Engineer: The target is aldoketomutase: MADKDAAKGVRPSVYGFGIGVSDLKRSNAFYTELLGMKRVMDFSLSHMDEIVLLYPDGGSSLVLMHWTDGSTRDYANNPVKIVVRLEDPKAVADKIRAAGYRIIREPEPAPEVGGFIVGFAKDPDGYLVELLDAKQS

The starting minibinder is: MKKFKVTQEDIEEEIREIYKDYDISPEDVAELARRILKSVERNGNITNMKLLKRAVRTLLFFIFQ

Predicted complex (target, then binder):
Amino acid sequence: MADKDAAKGVRPSVYGFGIGVSDLKRSNAFYTELLGMKRVMDFSLSHMDEIVLLYPDGGSSLVLMHWTDGSTRDYANNPVKIVVRLEDPKAVADKIRAAGYRIIREPEPAPEVGGFIVGFAKDPDGYLVELLDAKQS
Amino acid sequence: MKKFKVTQEDIEEEIREIYKDYDISPEDVAELARRILKSVERNGNITNMKLLKRAVRTLLFFIFQ
Repeated sequence: MADKDAAKGVRPSVYGFGIGVSDLKRSNAFYTELLGMKRVMDFSLSHMDEIVLLYPDGGSSLVLMHWTDGSTRDYANNPVKIVVRLEDPKAVADKIRAAGYRIIREPEPAPEVGGFIVGFAKDPDGYLVELLDAKQS
Repeated sequence: MKKFKVTQEDIEEEIREIYKDYDISPEDVAELARRILKSVERNGNITNMKLLKRAVRTLLFFIFQ
């Protein structure tokens, strides 16, 4: 049962984060079709287009951002890790591989973190994606 | 299970709450809400009010520089 402060909805959290992507359609497909996120919004600003992704049952939002103002952007080589908890990380890794993206580590027990299942993949722009099993912990 | 419908007023209410300390005109609220409503309808993945609030607030916080 939530305490009084939680009942008022005043709890710090990571509300969401944005990542720059080189191709909105391609990245949207990666996170929705392969990772199972839902696209709940898209919006065009004068200088960028955005897609809002999330898992409906909880967690932070992921915003895909693509600049459209002619500015030079380096969408690759960003030292960012995106961590997702999945019902079946092995199945997700298989989908990622079948779609032609790199699997850095198959989802397997990792001694470095107490035997938790951990996998790693690269998204279309090279963002590191850590695949955790939601059934552990 | 009831089907959830998003209305223009639902979105306007969220915009007014987020912008409550700003001098935003009712016309600007309505236009922004209209654009957001079209996006919600186009994507089809908003299934309850809690999720609508998450999505709208996420969008509004990311469209400001």

Analyst: All structures and outcomes here are model predictions, and none has been checked by experiment.

Engineer: The first round makes two binder replacements in helix 3, Leu51Trp and Phe62Leu. Leu51 touches target Leu54 and Pro56, while Phe62 lies over target Gly16, Phe17, Gly18 and Val63. Is the pair an upgrade?

Analyst: No, a large predicted downgrade, with no reliable bound arrangement. Leucine may cover the flat, glycine-rich strand less well than a ring, or tryptophan may be too bulky. The starting design stays.

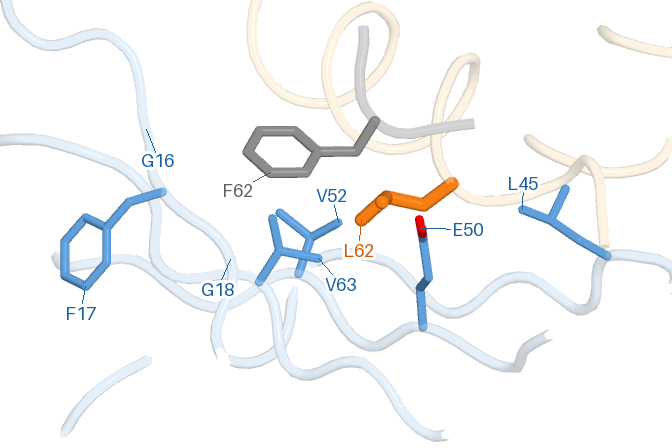
Phe62Leu, laid onto the earlier design's pose, with the old side chain gray, the new one orange, and target residues including Gly16, Phe17 and Gly18 blue. Here and below, any dashes link polar atoms that lie close in one sampled model; the discussion ignores those that don't recur across predictions.

Engineer: What's the binding outcome of Leu51Phe with Phe61Tyr? Leu51 again starts beside target Leu54 and Pro56, and Phe61 rests on target Tyr15.

Analyst: No meaningful shift is predicted, so neither is kept. Phe51 additionally reaches target Val40, and Tyr61 stays on target Tyr15. Both rings seem tolerated without adding much.

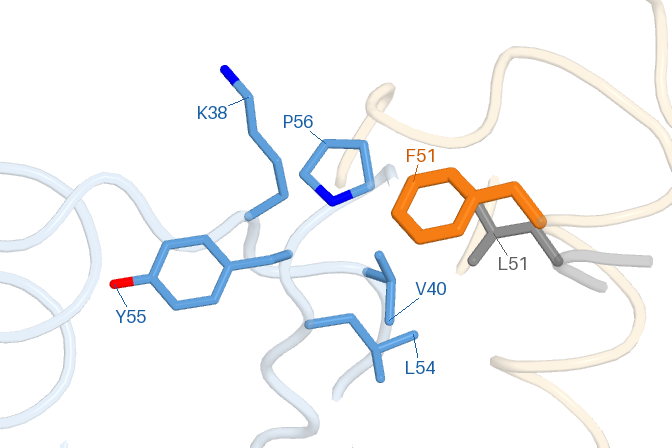
Leu51Phe beside target Val40, Leu54 and Pro56.

Engineer: Binder Leu59, in helix 3, contacts target Met41, Phe43 and Val52. Following Leu59Ala, how does the binder compare with the best design so far?

Analyst: It is predicted to bind better, and Ala59 carries forward. Alanine still touches target Met41 and Phe43, and binder Ser39 now meets both, although binder Arg35 and Ile36 lose contacts. The smaller side chain may let the helices settle more comfortably against the strand.

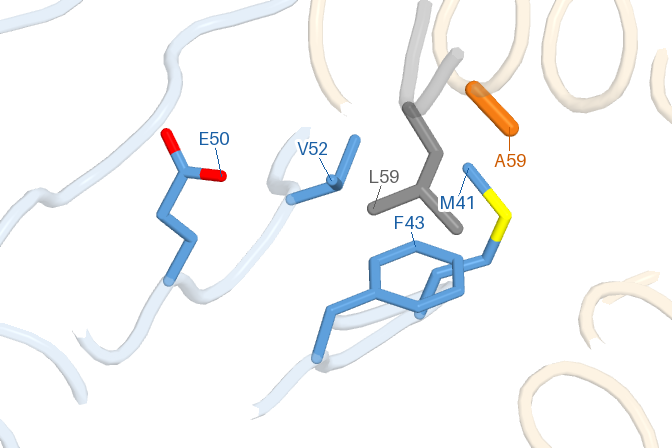
Leu59Ala facing target Met41, Phe43 and Val52.

Engineer: Binder Asn45, in a loop, touches target Lys38 and hydrogen-bonds to the target's Arg39 backbone. Binder Thr58, in helix 3, touches target Met41 and Val52 and hydrogen-bonds to target Ser61, with a backbone bond to target Tyr15. What do Asn45Tyr and Thr58Phe do to binding?

Analyst: They greatly weaken predicted binding and are dropped. No dependable complex emerges. Phenylalanine lacks threonine's hydroxyl and may crowd its site, but either replacement could be responsible.

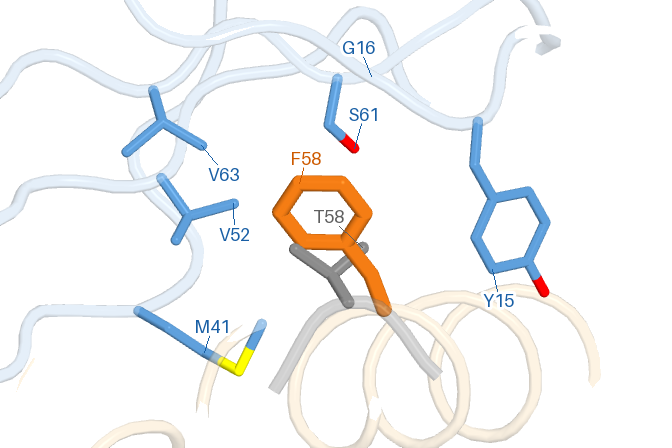
Thr58Phe among target Tyr15, Met41, Val52 and Ser61.

Engineer: Is Ile46Leu with Thr58Tyr an upgrade? The binder's loop residue Ile46 leans on target Val40, and Thr58 has that bond to target Ser61.

Analyst: No, a severe downgrade in the prediction, which cannot place the binder with confidence. Tyrosine has a hydroxyl, but probably holds it too far out to substitute for threonine's. The leucine's share is unknown.

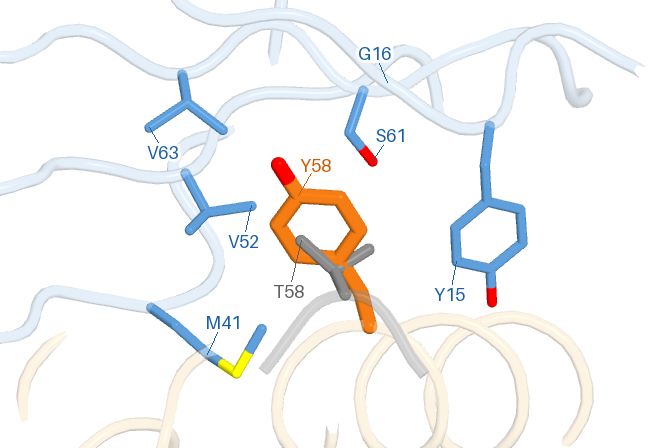
Thr58Tyr near target Met41, Val52 and Ser61.

Engineer: Binder Arg42, in helix 2, forms a salt bridge with target Asp42 and bonds to its backbone. Binder Asn45 still engages target Lys38 and Arg39. What's the binding outcome of Arg42Asn with Asn45Phe?

Analyst: A large predicted reduction, leaving the binder's placement uncertain. Short, neutral asparagine cannot make the salt bridge, and phenylalanine's side chain cannot hydrogen-bond, so the pair plausibly strips polar anchors from this strand.

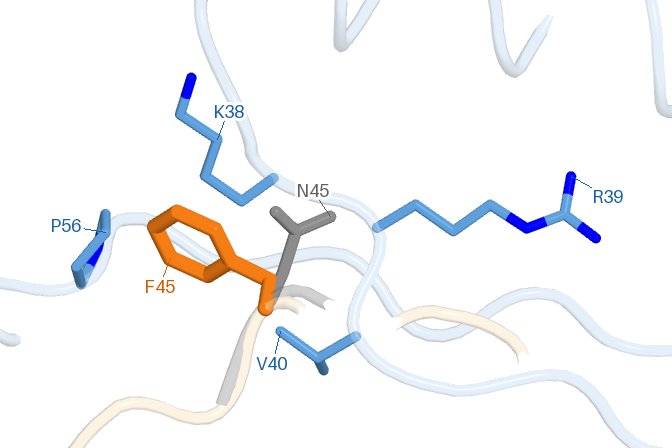
Asn45Phe beside target Lys38, Arg39 and Val40.

Engineer: The next round pairs Arg42Asn with Phe62Ser, changing that salt-bridging arginine and the ring over target Gly16 to Gly18. How does this compare with the best design so far?

Analyst: It is expected to bind worse. Binder Asn42 only grazes target Asp42, and Ser62 has just faint contact with target Leu45, Glu50 and Val63. Losing the charge pair and the aromatic cover could both matter.

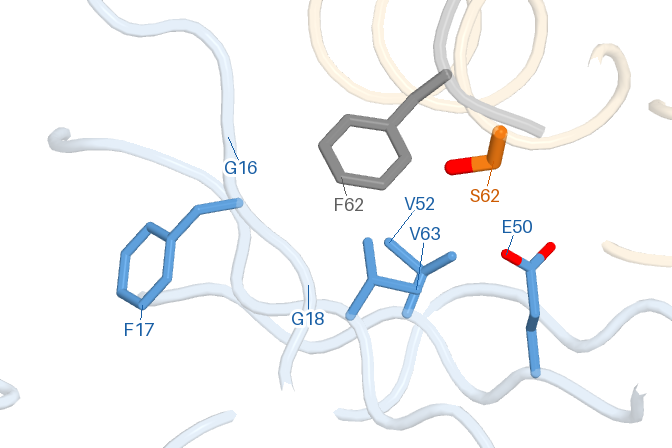
Phe62Ser with target Gly16, Phe17, Gly18 and Val63.

Engineer: Binder Ser39, in helix 2, touches target Met41 and Phe43 and bonds to the target's Asp42 backbone. Binder Arg57, in helix 3, lies against target Tyr15. What do Ser39Gly and Arg57Leu do to binding?

Analyst: They sharply weaken modelled binding, and no trustworthy arrangement remains. Glycine removes the hydroxyl and may loosen the helix, while leucine may suit target Tyr15 less well. Their effects can't be separated.

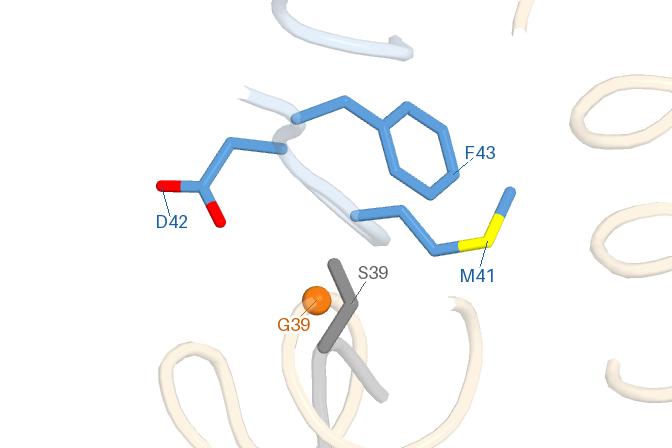
Ser39Gly opposite target Met41, Asp42 and Phe43.

Engineer: Binder Ile63, at the end of helix 3, nestles among target Phe43, Leu45, Glu50, Val52 and Val63. Is Ile63Arg an upgrade?

Analyst: No, a predicted downgrade. Arginine finds no lasting contact, even with target Glu50 nearby, and binder Phe64 loses target Phe43. This mostly hydrophobic patch appears ill suited to a long, charged side chain.

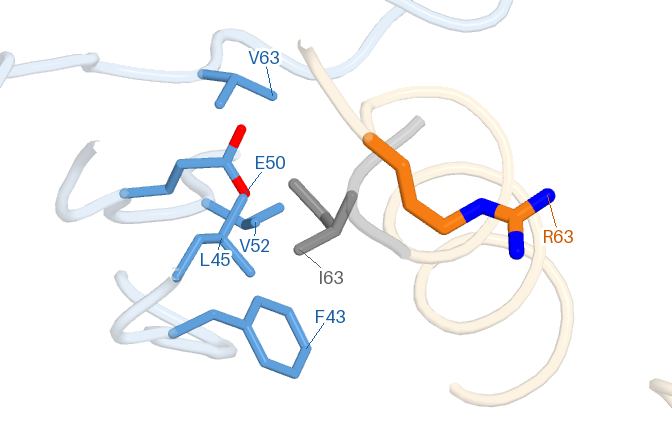
Ile63Arg with target Phe43, Leu45, Glu50 and Val52.

Engineer: What's the binding outcome of Lys53Met with Thr58Trp? In helix 3, Lys53 has no consistent target partner, while Thr58 sits against target Met41, Val52 and Ser61.

Analyst: A steep computed reduction, without a credible complex. Every aromatic tried at binder position 58 has now fared badly. That suggests limited room, although each came with another replacement.

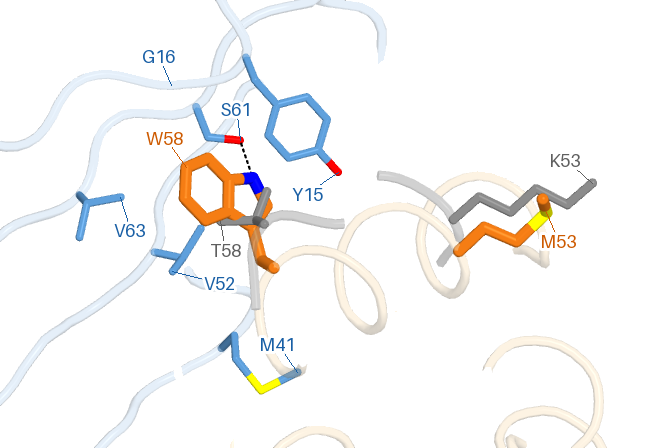
Thr58Trp and Lys53Met, with target Tyr15, Met41, Val52 and Ser61.

Engineer: Early in helix 3, binder Lys50 makes no stable contact, and Leu51 touches target Leu54 and Pro56. Following Lys50Asp and Leu51Met, how does the binder compare with the best design so far?

Analyst: It is predicted to bind better, and both join Ala59. Met51 meets target Lys38 and Pro56, while Asp50 brushes target Gly58. Binder Arg54 gains contact with target Leu54 and a bond to the target's Gly58 backbone. Flexible methionine may fit this loop better, and aspartate may stabilize the start of the helix, but the credit belongs to the pair.

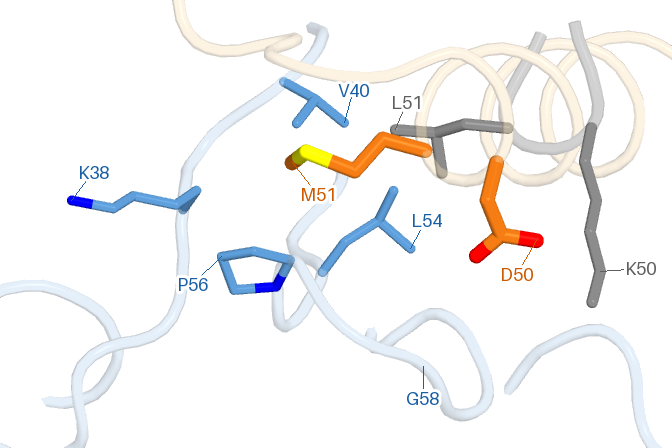
Leu51Met and Lys50Asp near target Lys38, Pro56 and Gly58.

Engineer: What do Ile18Asp and Arg35Ile do to binding? Ile18, in helix 1, has no regular target contact, and Arg35, in helix 2, only skims target Phe43.

Analyst: They strengthen predicted binding, and both are kept. Ile35 now rests against target Phe43, while Asp18 remains unengaged. A hydrophobic partner for that ring is the likelier explanation, though Asp18 could contribute indirectly.

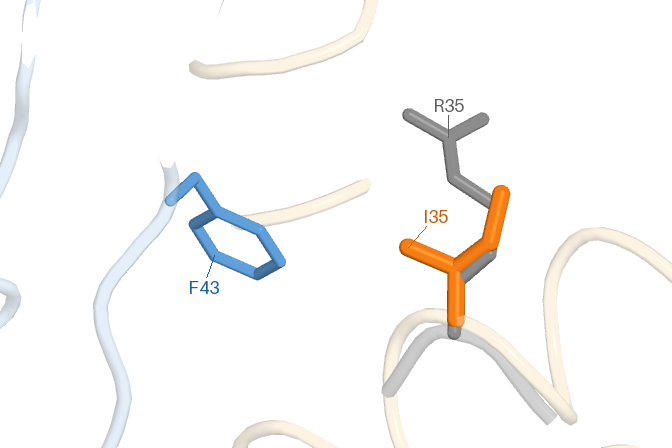
Arg35Ile beside target Phe43.

Engineer: Binder Val40, in helix 2, touches target Met41. Is Val40Ile an upgrade?

Analyst: No, more of a sidegrade by prediction, so valine stays. Isoleucine touches the same methionine, and its extra carbon apparently adds little.

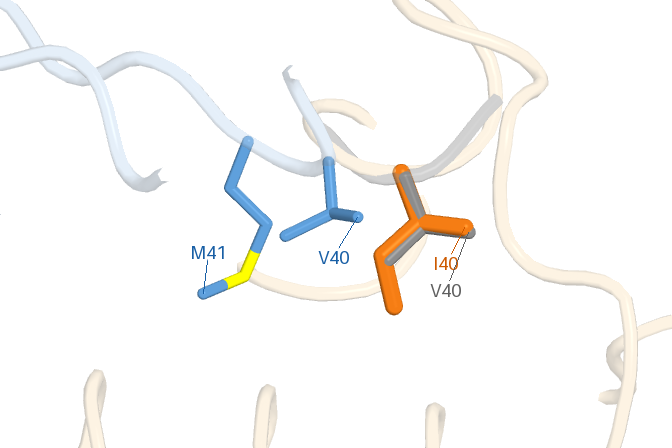
Binder Val40Ile near target Val40 and Met41.

Engineer: What's the binding outcome of Asp10Leu with Ala59Leu? Asp10, in helix 1, lacks a steady target partner, and Ala59 touches target Met41.

Analyst: A large predicted reduction. Leu10 stays unengaged. Leu59 reaches target Met41 and Phe43, but binder Ile63 loses target Glu50 and binder Phe64 loses target Phe43. Leucine may wedge the helix end away, consistent with the earlier gain from alanine alone, though Asp10Leu could also hurt.

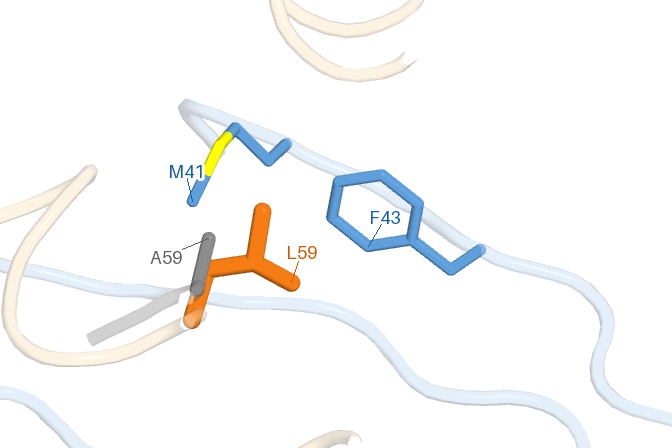
Ala59Leu facing target Met41 and Phe43.

Engineer: Binder Ile35 rests on target Phe43. Following Ile35Met, how does the binder compare with the best design so far?

Analyst: It is modelled to bind worse. Methionine hardly meets the ring, suggesting that branched, less flexible isoleucine presents a steadier surface. Hydrophobicity alone seems insufficient here.

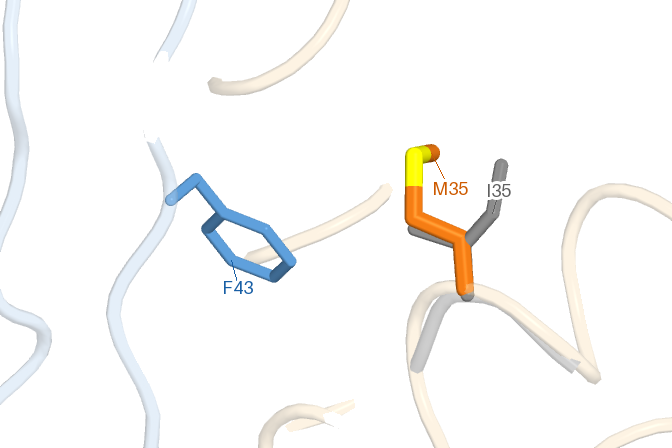
Ile35Met next to target Phe43.

Engineer: Binder Asn43, in helix 2, lies along target Arg39, Val40 and Met41 and hydrogen-bonds to target Arg39 and Asp42. Phe64, in the binder's tail, touches target Phe43. What do Asn43Ile and Phe64Asn do to binding?

Analyst: They weaken it in the prediction. Ile43 stays against the strand without those hydrogen bonds, and Asn64 loses touch with the target. Binder Arg42 also gives up its backbone bond and approaches the like-charged target Arg39. Both polar and aromatic losses may contribute.

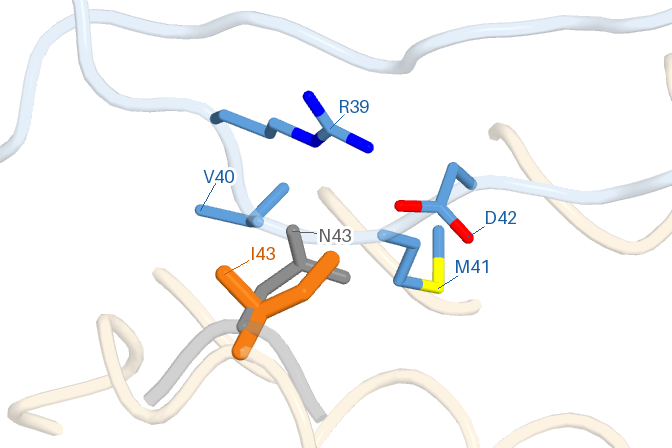
Asn43Ile along target Arg39, Val40, Met41 and Asp42.

Engineer: Is Arg42Asn with Phe64Val an upgrade? Binder Arg42 holds target Asp42, and Phe64 contacts target Phe43.

Analyst: No, a major predicted downgrade. Neither new residue keeps a steady contact. Every round containing Arg42Asn fares worse, which points to the salt bridge, although that replacement never appears alone.

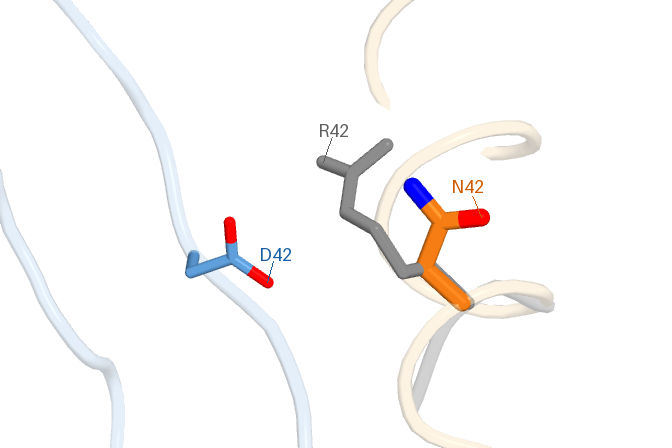
Binder Arg42Asn opposite target Asp42.

Engineer: Which design is best overall?

Analyst: The one carrying Ile18Asp, Arg35Ile, Lys50Asp, Leu51Met and Leu59Ala. It is predicted to bind far better than the start, with a confidently modelled interface.

Its sequence is: MKKFKVTQEDIEEEIREDYKDYDISPEDVAELARIILKSVERNGNITNMDMLKRAVRTALFFIFQ

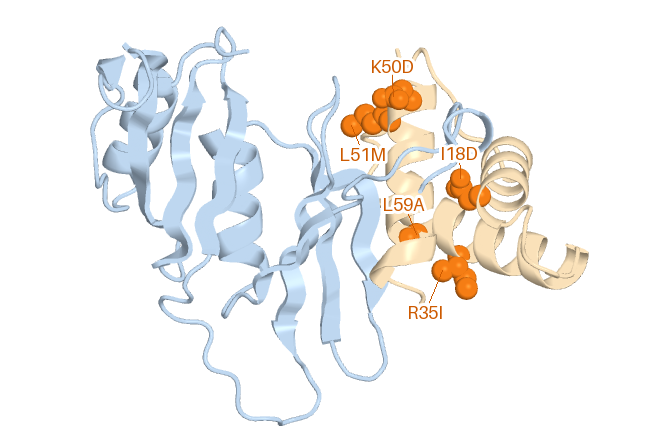
The final complex, with the target pale blue, the binder pale orange, and side chains that differ from the start as orange spheres.

Engineer: What does this target want from a binder?

Analyst: The predictions favor polar partners along the target strand from Lys38 to Phe43: binder Ser39, Asn43 and Asn45 for hydrogen bonds, and Arg42 for the charge of target Asp42. They favor hydrophobic cover around target Phe43 from binder Ile35, Ile63 and Phe64, and the Phe62 ring over target Gly16 to Gly18.

In helix 3, small residues are preferred at Thr58 and Ala59. Met51, paired with Asp50, suits the target loop around Pro56, whose backbone binder Arg54 holds.

The predictions argue against leucine at binder position 59, arginine at 63 and methionine at 35. With less certainty, because those replacements came in pairs, they also discourage aromatics at 45 or 58, removing the polar anchors, and giving up the rings at 62 and 64.